A nanobody against the ribosomal processing protease Prp

Our target was Prp, a ribosomal processing cysteine protease from Bacillota. The site combined a helical surface, carrying hydrophobic and charged side chains, with a neighbouring strand.

The target sequence was: MITITIYKTKEQINGFIVEGHSGYAEEGSDIVCASVSILSYTALNAMNLVAGVSPEFISYEVDEETGFMNMRTLKVNDKTDVIYRNFMVGIELLLEDYSDYITLKFEEV

The binder, a 115-residue nanobody, started as: QLQLVESGGGLVQAGGSMRLSCAASRNIKYMIVGWHRQAPGKQRELVAKIFFEDIDYADSVKGRFTISRDNTKNTVYLQMNSLKVEDTAVYYCAAAWEFTGETYWGQGTQVTVSS

Co-folded model of the target and the binder:
Amino acid sequence: MITITIYKTKEQINGFIVEGHSGYAEEGSDIVCASVSILSYTALNAMNLVAGVSPEFISYEVDEETGFMNMRTLKVNDKTDVIYRNFMVGIELLLEDYSDYITLKFEEV
Amino acid sequence: QLQLVESGGGLVQAGGSMRLSCAASRNIKYMIVGWHRQAPGKQRELVAKIFFEDIDYADSVKGRFTISRDNTKNTVYLQMNSLKVEDTAVYYCAAAWEFTGETYWGQGTQVTVSS
Repeated sequence: MITITIYKTKEQINGFIVEGHSGYAEEGSDIVCASVSILSYTALNAMNLVAGVSPEFISYEVDEETGFMNMRTLKVNDKTDVIYRNFMVGIELLLEDYSDYITLKFEEV
Repeated sequence: QLQLVESGGGLVQAGGSMRLSCAASRNIKYMIVGWHRQAPGKQRELVAKIFFEDIDYADSVKGRFTISRDNTKNTVYLQMNSLKVEDTAVYYCAAAWEFTGETYWGQGTQVTVSS
């Protein structure tokens, strides 16, 4: 089970935690884990590379062996909002077919 | 594709009660789900919706209707109490994704309230 926790203030997303393993298939063949990984790493990297957020305002912690990522955007704007909303589109597409392997939560901060 | 099938509609006398059910073919836990209705000659209107712990009702049904869901059965319910003739309509189950906006509809079930 992969748990994805979305952090927001009112209606603006400013971070997420991804943790756990899907249990869909063995390591190396788990398309659910791979899909969540590419969505999460894309969102993390796009904050600097696409949205232009300076690295000092992007807080993150990653453990590749456990599939853990905790990331926060300390300064948010219209571009970071688009990146987070695109991440959510990807998660919803996965949930359409793989909801038995993914848990989604929202937390207000 | 997600399929939604309503049941429980029919004829009821004013003041009576009725419970509608909507069975989904797939998991709807993470979707916005609810009920809409369309009376003859009127536009379809929201009756009630539920998203996680957030529930909204149309003013015309507050205190009389209760929406609930059973995620283990992929089913959404509408308990209708103190029914009025004005509640006569076709009731539609709906499920929508918040961010993609993709929305699925049932075929509808007729509710007729007689005086």

Numbering runs sequentially along each chain, without an antibody scheme. Every structure here, and every gain, loss or tie, was computed rather than measured.

In the starting model, the binder's CDR3 loop covered the helix. Its W97 lay against target E92, L95 and E96, and its F99 against target R85, M88, V89 and E92, while the backbone of binder residues 98 to 100 hydrogen-bonded to target E92. CDR1 and CDR2 reached the strand. Each mutant was built on the best design so far, the baseline, and compared with it.

The first mutant combined E to K at position 98 with F to Y at position 99, and the predicted verdict was weaker binding. Both original residues had held target E92 through their backbones. The mutant could not be placed reliably, so its contacts offered no explanation.

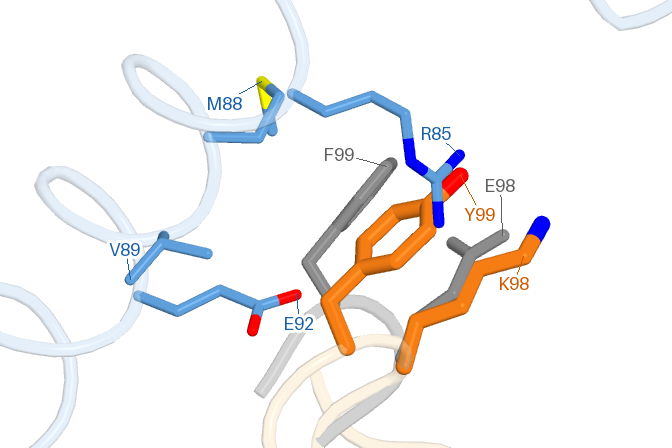
E to K at position 98 and F to Y at position 99, overlaid on the baseline pose near target R85 and E92, with old side chains gray, new ones orange and target residues blue. Only one of the repeated predictions is pictured each time, with dashes for its possible hydrogen bonds; the text goes by what most predictions agree on, which may be fewer bonds.

With N to H at position 27 and Y to N at position 30, predicted affinity fell. Binder N27 had hydrogen-bonded to target S99, while Y30 had touched target L95 and L104 and bonded to the I102 backbone. No dependable pose emerged to show what survived.

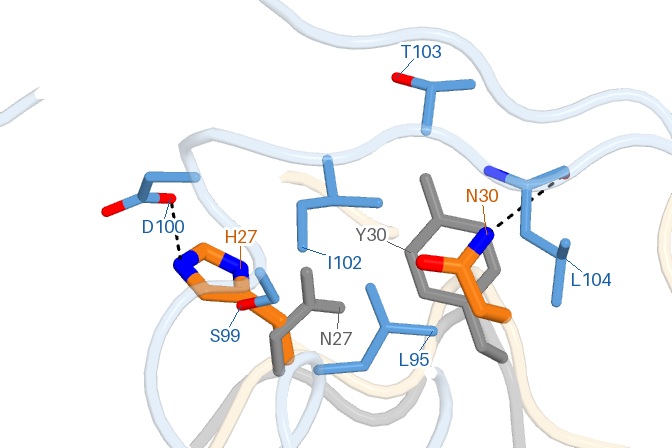
N to H at position 27 and Y to N at position 30, near target L95, S99 and L104.

Y to D at position 30 with W to F at position 97 seemed unfavorable to modelled binding. Both original rings had rested on target L95. The new pose was uncertain, but a carboxylate and a smaller ring may have covered that leucine poorly.

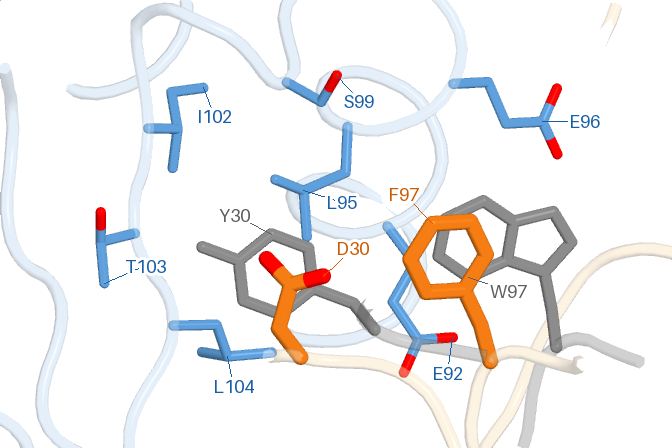
Y to D at position 30 and W to F at position 97, near target E92, L95 and L104.

For R to S at position 26 with F to N at position 99, the computed verdict was a less stable complex. Serine could not reproduce arginine's salt bridge to target D97, and asparagine offered little to hydrophobic target M88 and V89, though no trustworthy structure confirmed either explanation.

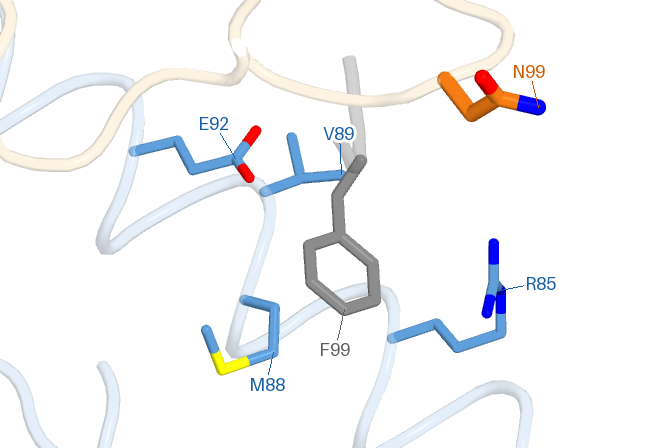
F to N at position 99, overlaid on the baseline pose near target M88 and V89.

When Y to R at position 30 and Y to K at position 104 went in, expected affinity dropped. One tyrosine had covered target L95 and L104, and the other had hydrogen-bonded to target E96. Where the flexible, charged replacements sat remained unresolved.

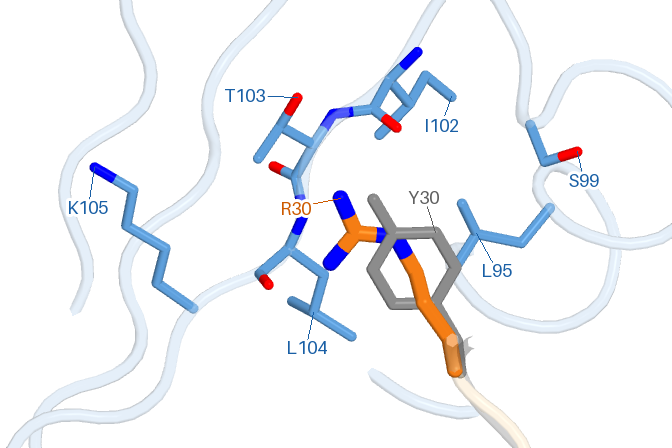
Y to R at position 30, overlaid on the baseline pose near target L95 and L104.

W to L at position 97 with E to R at position 98 appeared to hurt predicted binding. No clear pose resulted, but leucine may have been too small to span target E92, L95 and E96 as tryptophan had.

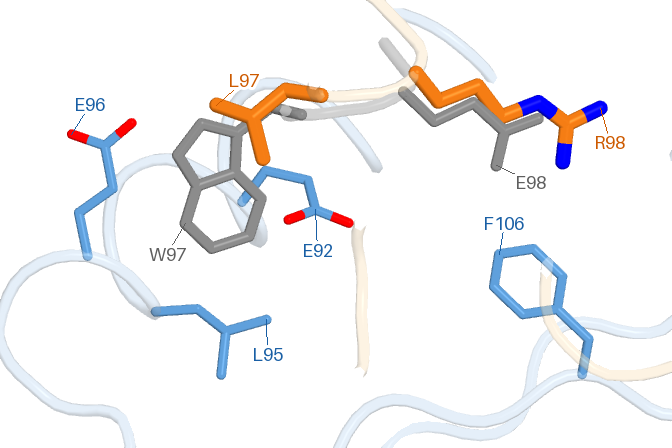
W to L at position 97 and E to R at position 98, near target E92, L95 and E96.

E to Q at position 98 with Y to R at position 104 was computed to destabilize binding. The original residues had bonded to target E92 and E96, respectively. Added positive charge might have suited those acids, yet the mutant found no convincing placement.

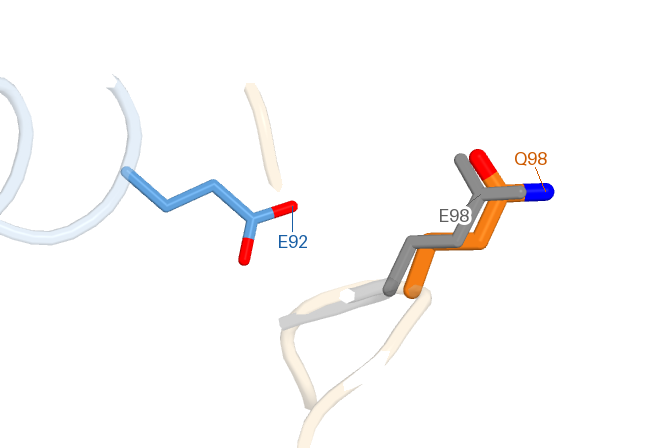
E to Q at position 98, overlaid on the baseline pose near target E92.

With F to Y at position 99 and E to K at position 102, predicted affinity rose sharply, and this mutant became the baseline. Binder Y99 kept phenylalanine's contacts. Binder E102 had sat near the likewise negative target E96, whereas K102 made no lasting contact, suggesting relief of repulsion, although neither substitution was tested alone. Binder R26 gained a salt bridge to target E96, while N27 and Y30 lost their hydrogen bonds to the target.

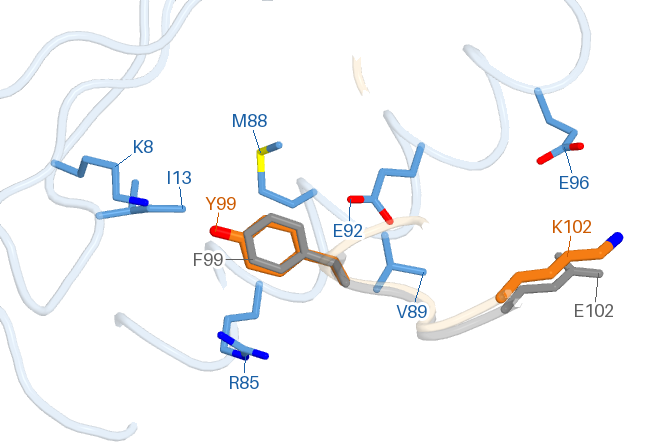
F to Y at position 99 and E to K at position 102, near target M88, E92 and E96.

W to F at position 97 with Y to M at position 99 looked strongly unfavorable to modelled binding. Both replacements kept their packing partners, but phenylalanine lacked the ring NH to bond with target E96. That glutamate also lost its links to binder R26 and Y104, and its new salt bridge with binder K102 apparently could not compensate.

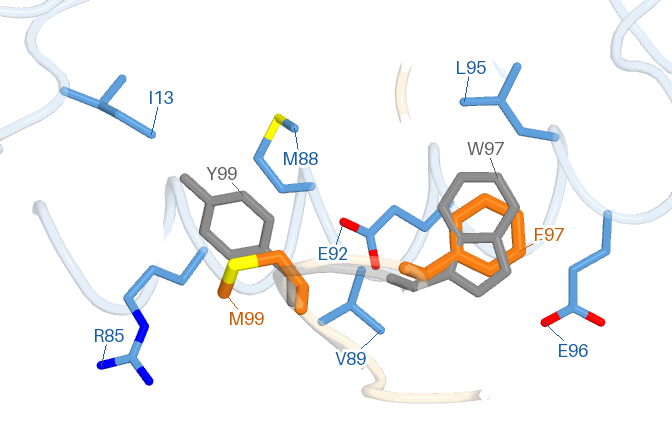
W to F at position 97 and Y to M at position 99, near target M88, E92 and E96.

For F to L at position 52 with I to T at position 55, the predicted verdict was roughly neutral, and the baseline stayed. Leucine preserved the hydrophobic contact with target F106, and neither residue at binder position 55 steadily engaged the target. Binder Y30 picked up a bond to the target L104 backbone.

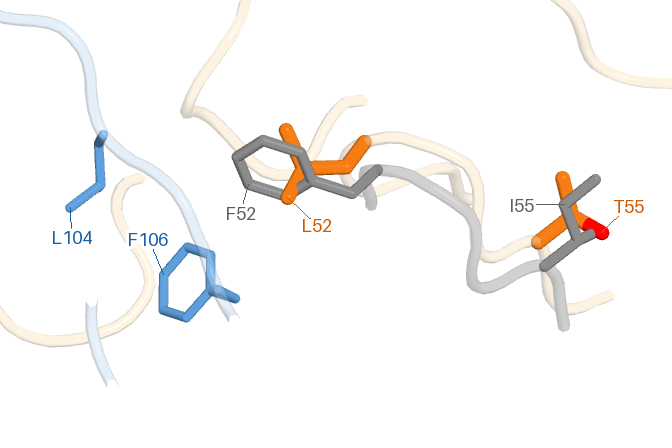
F to L at position 52 and I to T at position 55, with target L104 and F106.

When R to N at position 26 and E to Q at position 98 went in, computed affinity fell steeply, leaving no reliable pose. Binder R26 had held target E96 by a salt bridge and a bond to its backbone, which a short, neutral asparagine probably could not match. Binder E98 had used only its backbone.

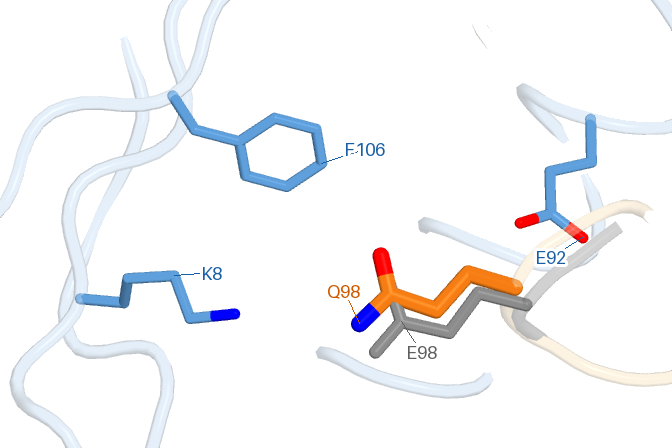
E to Q at position 98, overlaid on the baseline pose with target K8, E92 and F106.

W to F at position 97 with E to L at position 98 seemed very damaging to predicted binding. The geometry was uncertain, though phenylalanine again could not supply tryptophan's hydrogen bond to target E96.

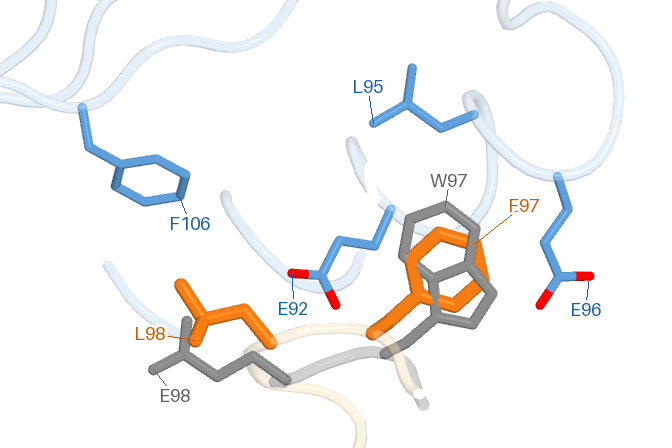
W to F at position 97 and E to L at position 98, near target E92, L95 and E96.

F to Y at position 52 with Y to F at position 99 was computed to stabilize binding, and both were carried forward. Binder Y52 kept target F106 and added packing and a hydrogen bond at target L104, plausibly because its hydroxyl could reach the strand's backbone. Binder F99 traded target V89 for I13. Binder Y30 regained its bond to target I102, while binder R26 lost its salt bridge to target E96.

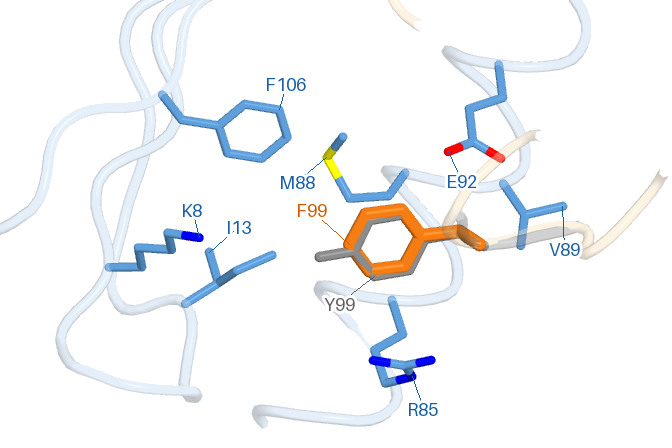
Y to F at position 99, near target I13, R85, M88 and E92.

With F to Y at position 51 and F to Y at position 99, predicted affinity rose, giving a new baseline. Binder Y99 returned from target I13 to V89, and either ring at binder position 51 only grazed target F106. These small shifts did not explain the gain.

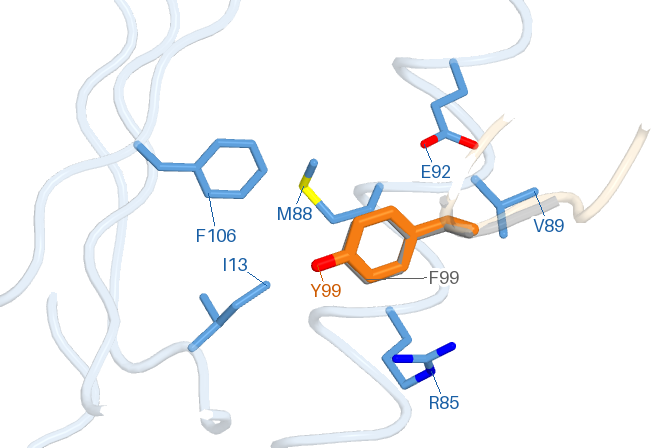
F to Y at position 99, near target I13, M88, V89 and E92.

Y to T at position 30 with Y to F at position 52 appeared unfavorable to modelled binding. Threonine reached only target L95, giving up I102, T103 and L104, and phenylalanine kept its packing but lost the bond to the target L104 backbone. Binder R26 and N27 also released target D97 and S99, suggesting a looser CDR1.

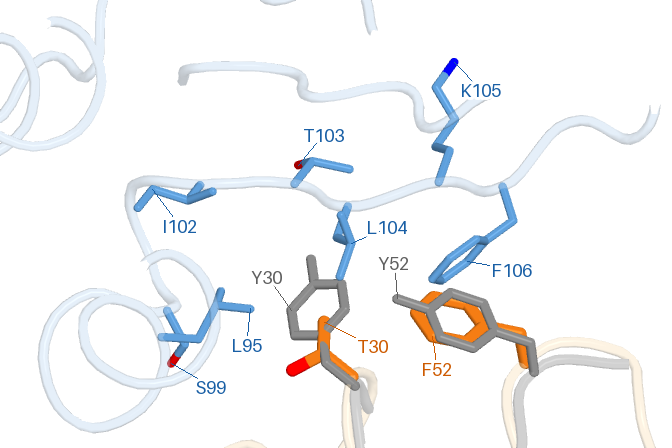
Y to T at position 30 and Y to F at position 52, near target L95, I102, L104 and F106.

For Y to M at position 52 with Y to L at position 99, the predicted verdict was much weaker binding, with no credible pose. Removing rings from both the target's strand and its helix may have cost too much contact surface.

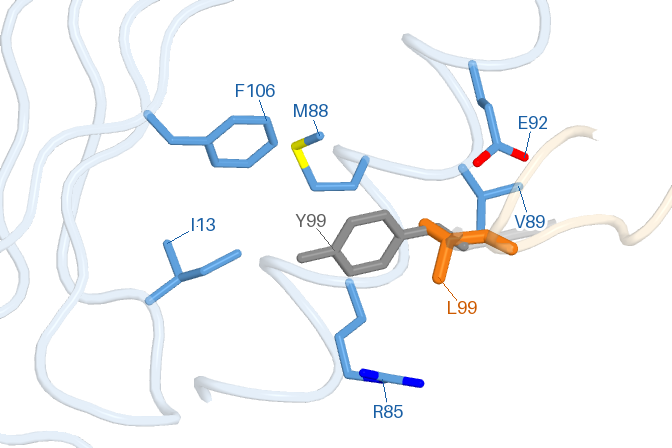
Y to L at position 99, near target R85, M88, V89 and E92.

When Y to A at position 30 and E to R at position 98 went in, expected affinity held about level, and the baseline stayed. Alanine merely brushed target L95 and L104, and the binder lost its links to target D97 and S99 and some packing on E96. Binder R98, however, kept its backbone bond and formed a salt bridge with target E11, while binder Y51 settled against target F106. Gains may have offset losses, even with binder D54 now near the like-charged target E11.

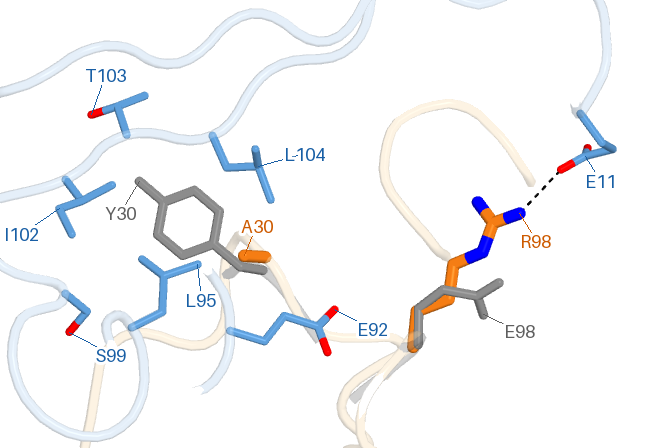
Y to A at position 30 and E to R at position 98, near target E11, E92, L95 and L104.

Y to L at position 51 with T to H at position 100 looked highly unfavorable to computed binding. Leucine lost the light touch on target F106, while histidine kept threonine's contacts with target V89 and L93 and also pressed on E92. Binder Y52 left target L104, binder Y30 exchanged packing on target T103 for a bond to the L104 backbone, and binder E98 approached the negative target E92. Either substitution might have shifted the fit.

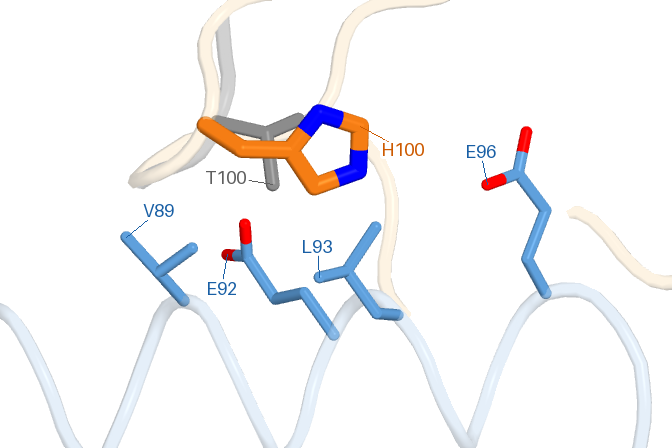
T to H at position 100, near target V89, E92 and L93.

Y to L at position 52 with W to D at position 97 was predicted to destabilize binding greatly, and the pose was undetermined. Leucine had been tolerated earlier, so suspicion fell more on placing a small acid between target E92 and E96, although the hydroxyl of binder Y52 was lost too.

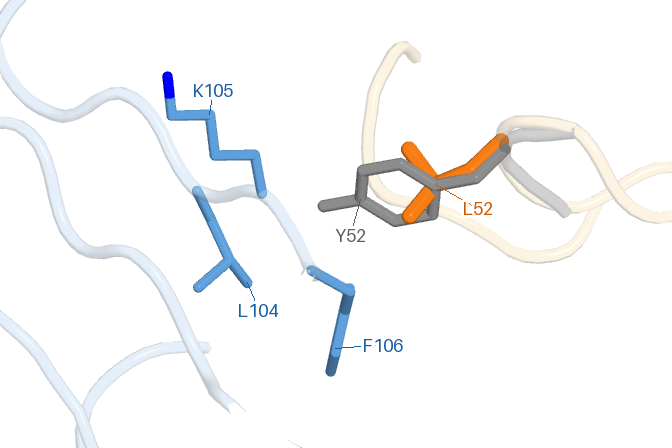
Y to L at position 52, overlaid on the baseline pose near target L104 and F106.

The best design overall carried F to Y at positions 51, 52 and 99, and E to K at position 102. It was predicted to bind far better than the start, with a confidently modelled interface.

Its sequence was: QLQLVESGGGLVQAGGSMRLSCAASRNIKYMIVGWHRQAPGKQRELVAKIYYEDIDYADSVKGRFTISRDNTKNTVYLQMNSLKVEDTAVYYCAAAWEYTGKTYWGQGTQVTVSS

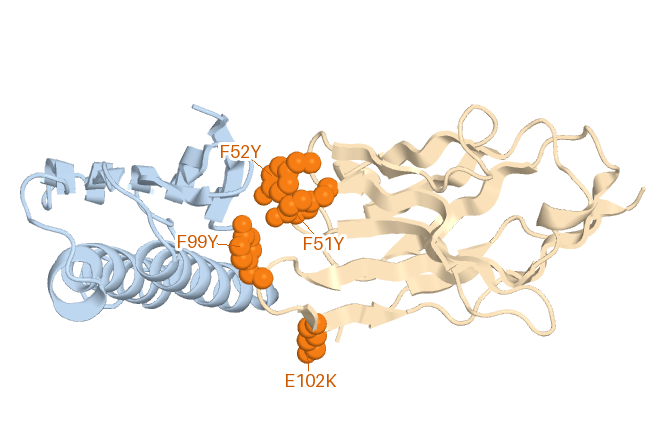
The final complex, with the target pale blue, the binder pale orange and side chains differing from the start as orange spheres.

So what did this target want? On its helix, the predictions favored binder W97 for broad packing and a hydrogen bond, an aromatic ring at 99, a compact threonine at 100, and a CDR3 backbone gripping target E92. Around target E96 and D97, they favored binder R26 and Y104, with lysine rather than glutamate at 102. Toward the strand, they favored binder tyrosines at 51 and 52 as a pair, and generally Y30, although alanine was tolerated there alongside R98.

Since substitutions came in pairs, individual preferences remained inferences. With that caution, the predictions argued against shrinking binder W97, removing the ring at 99, giving up R26, or bringing negative charge close to target E92 and E96.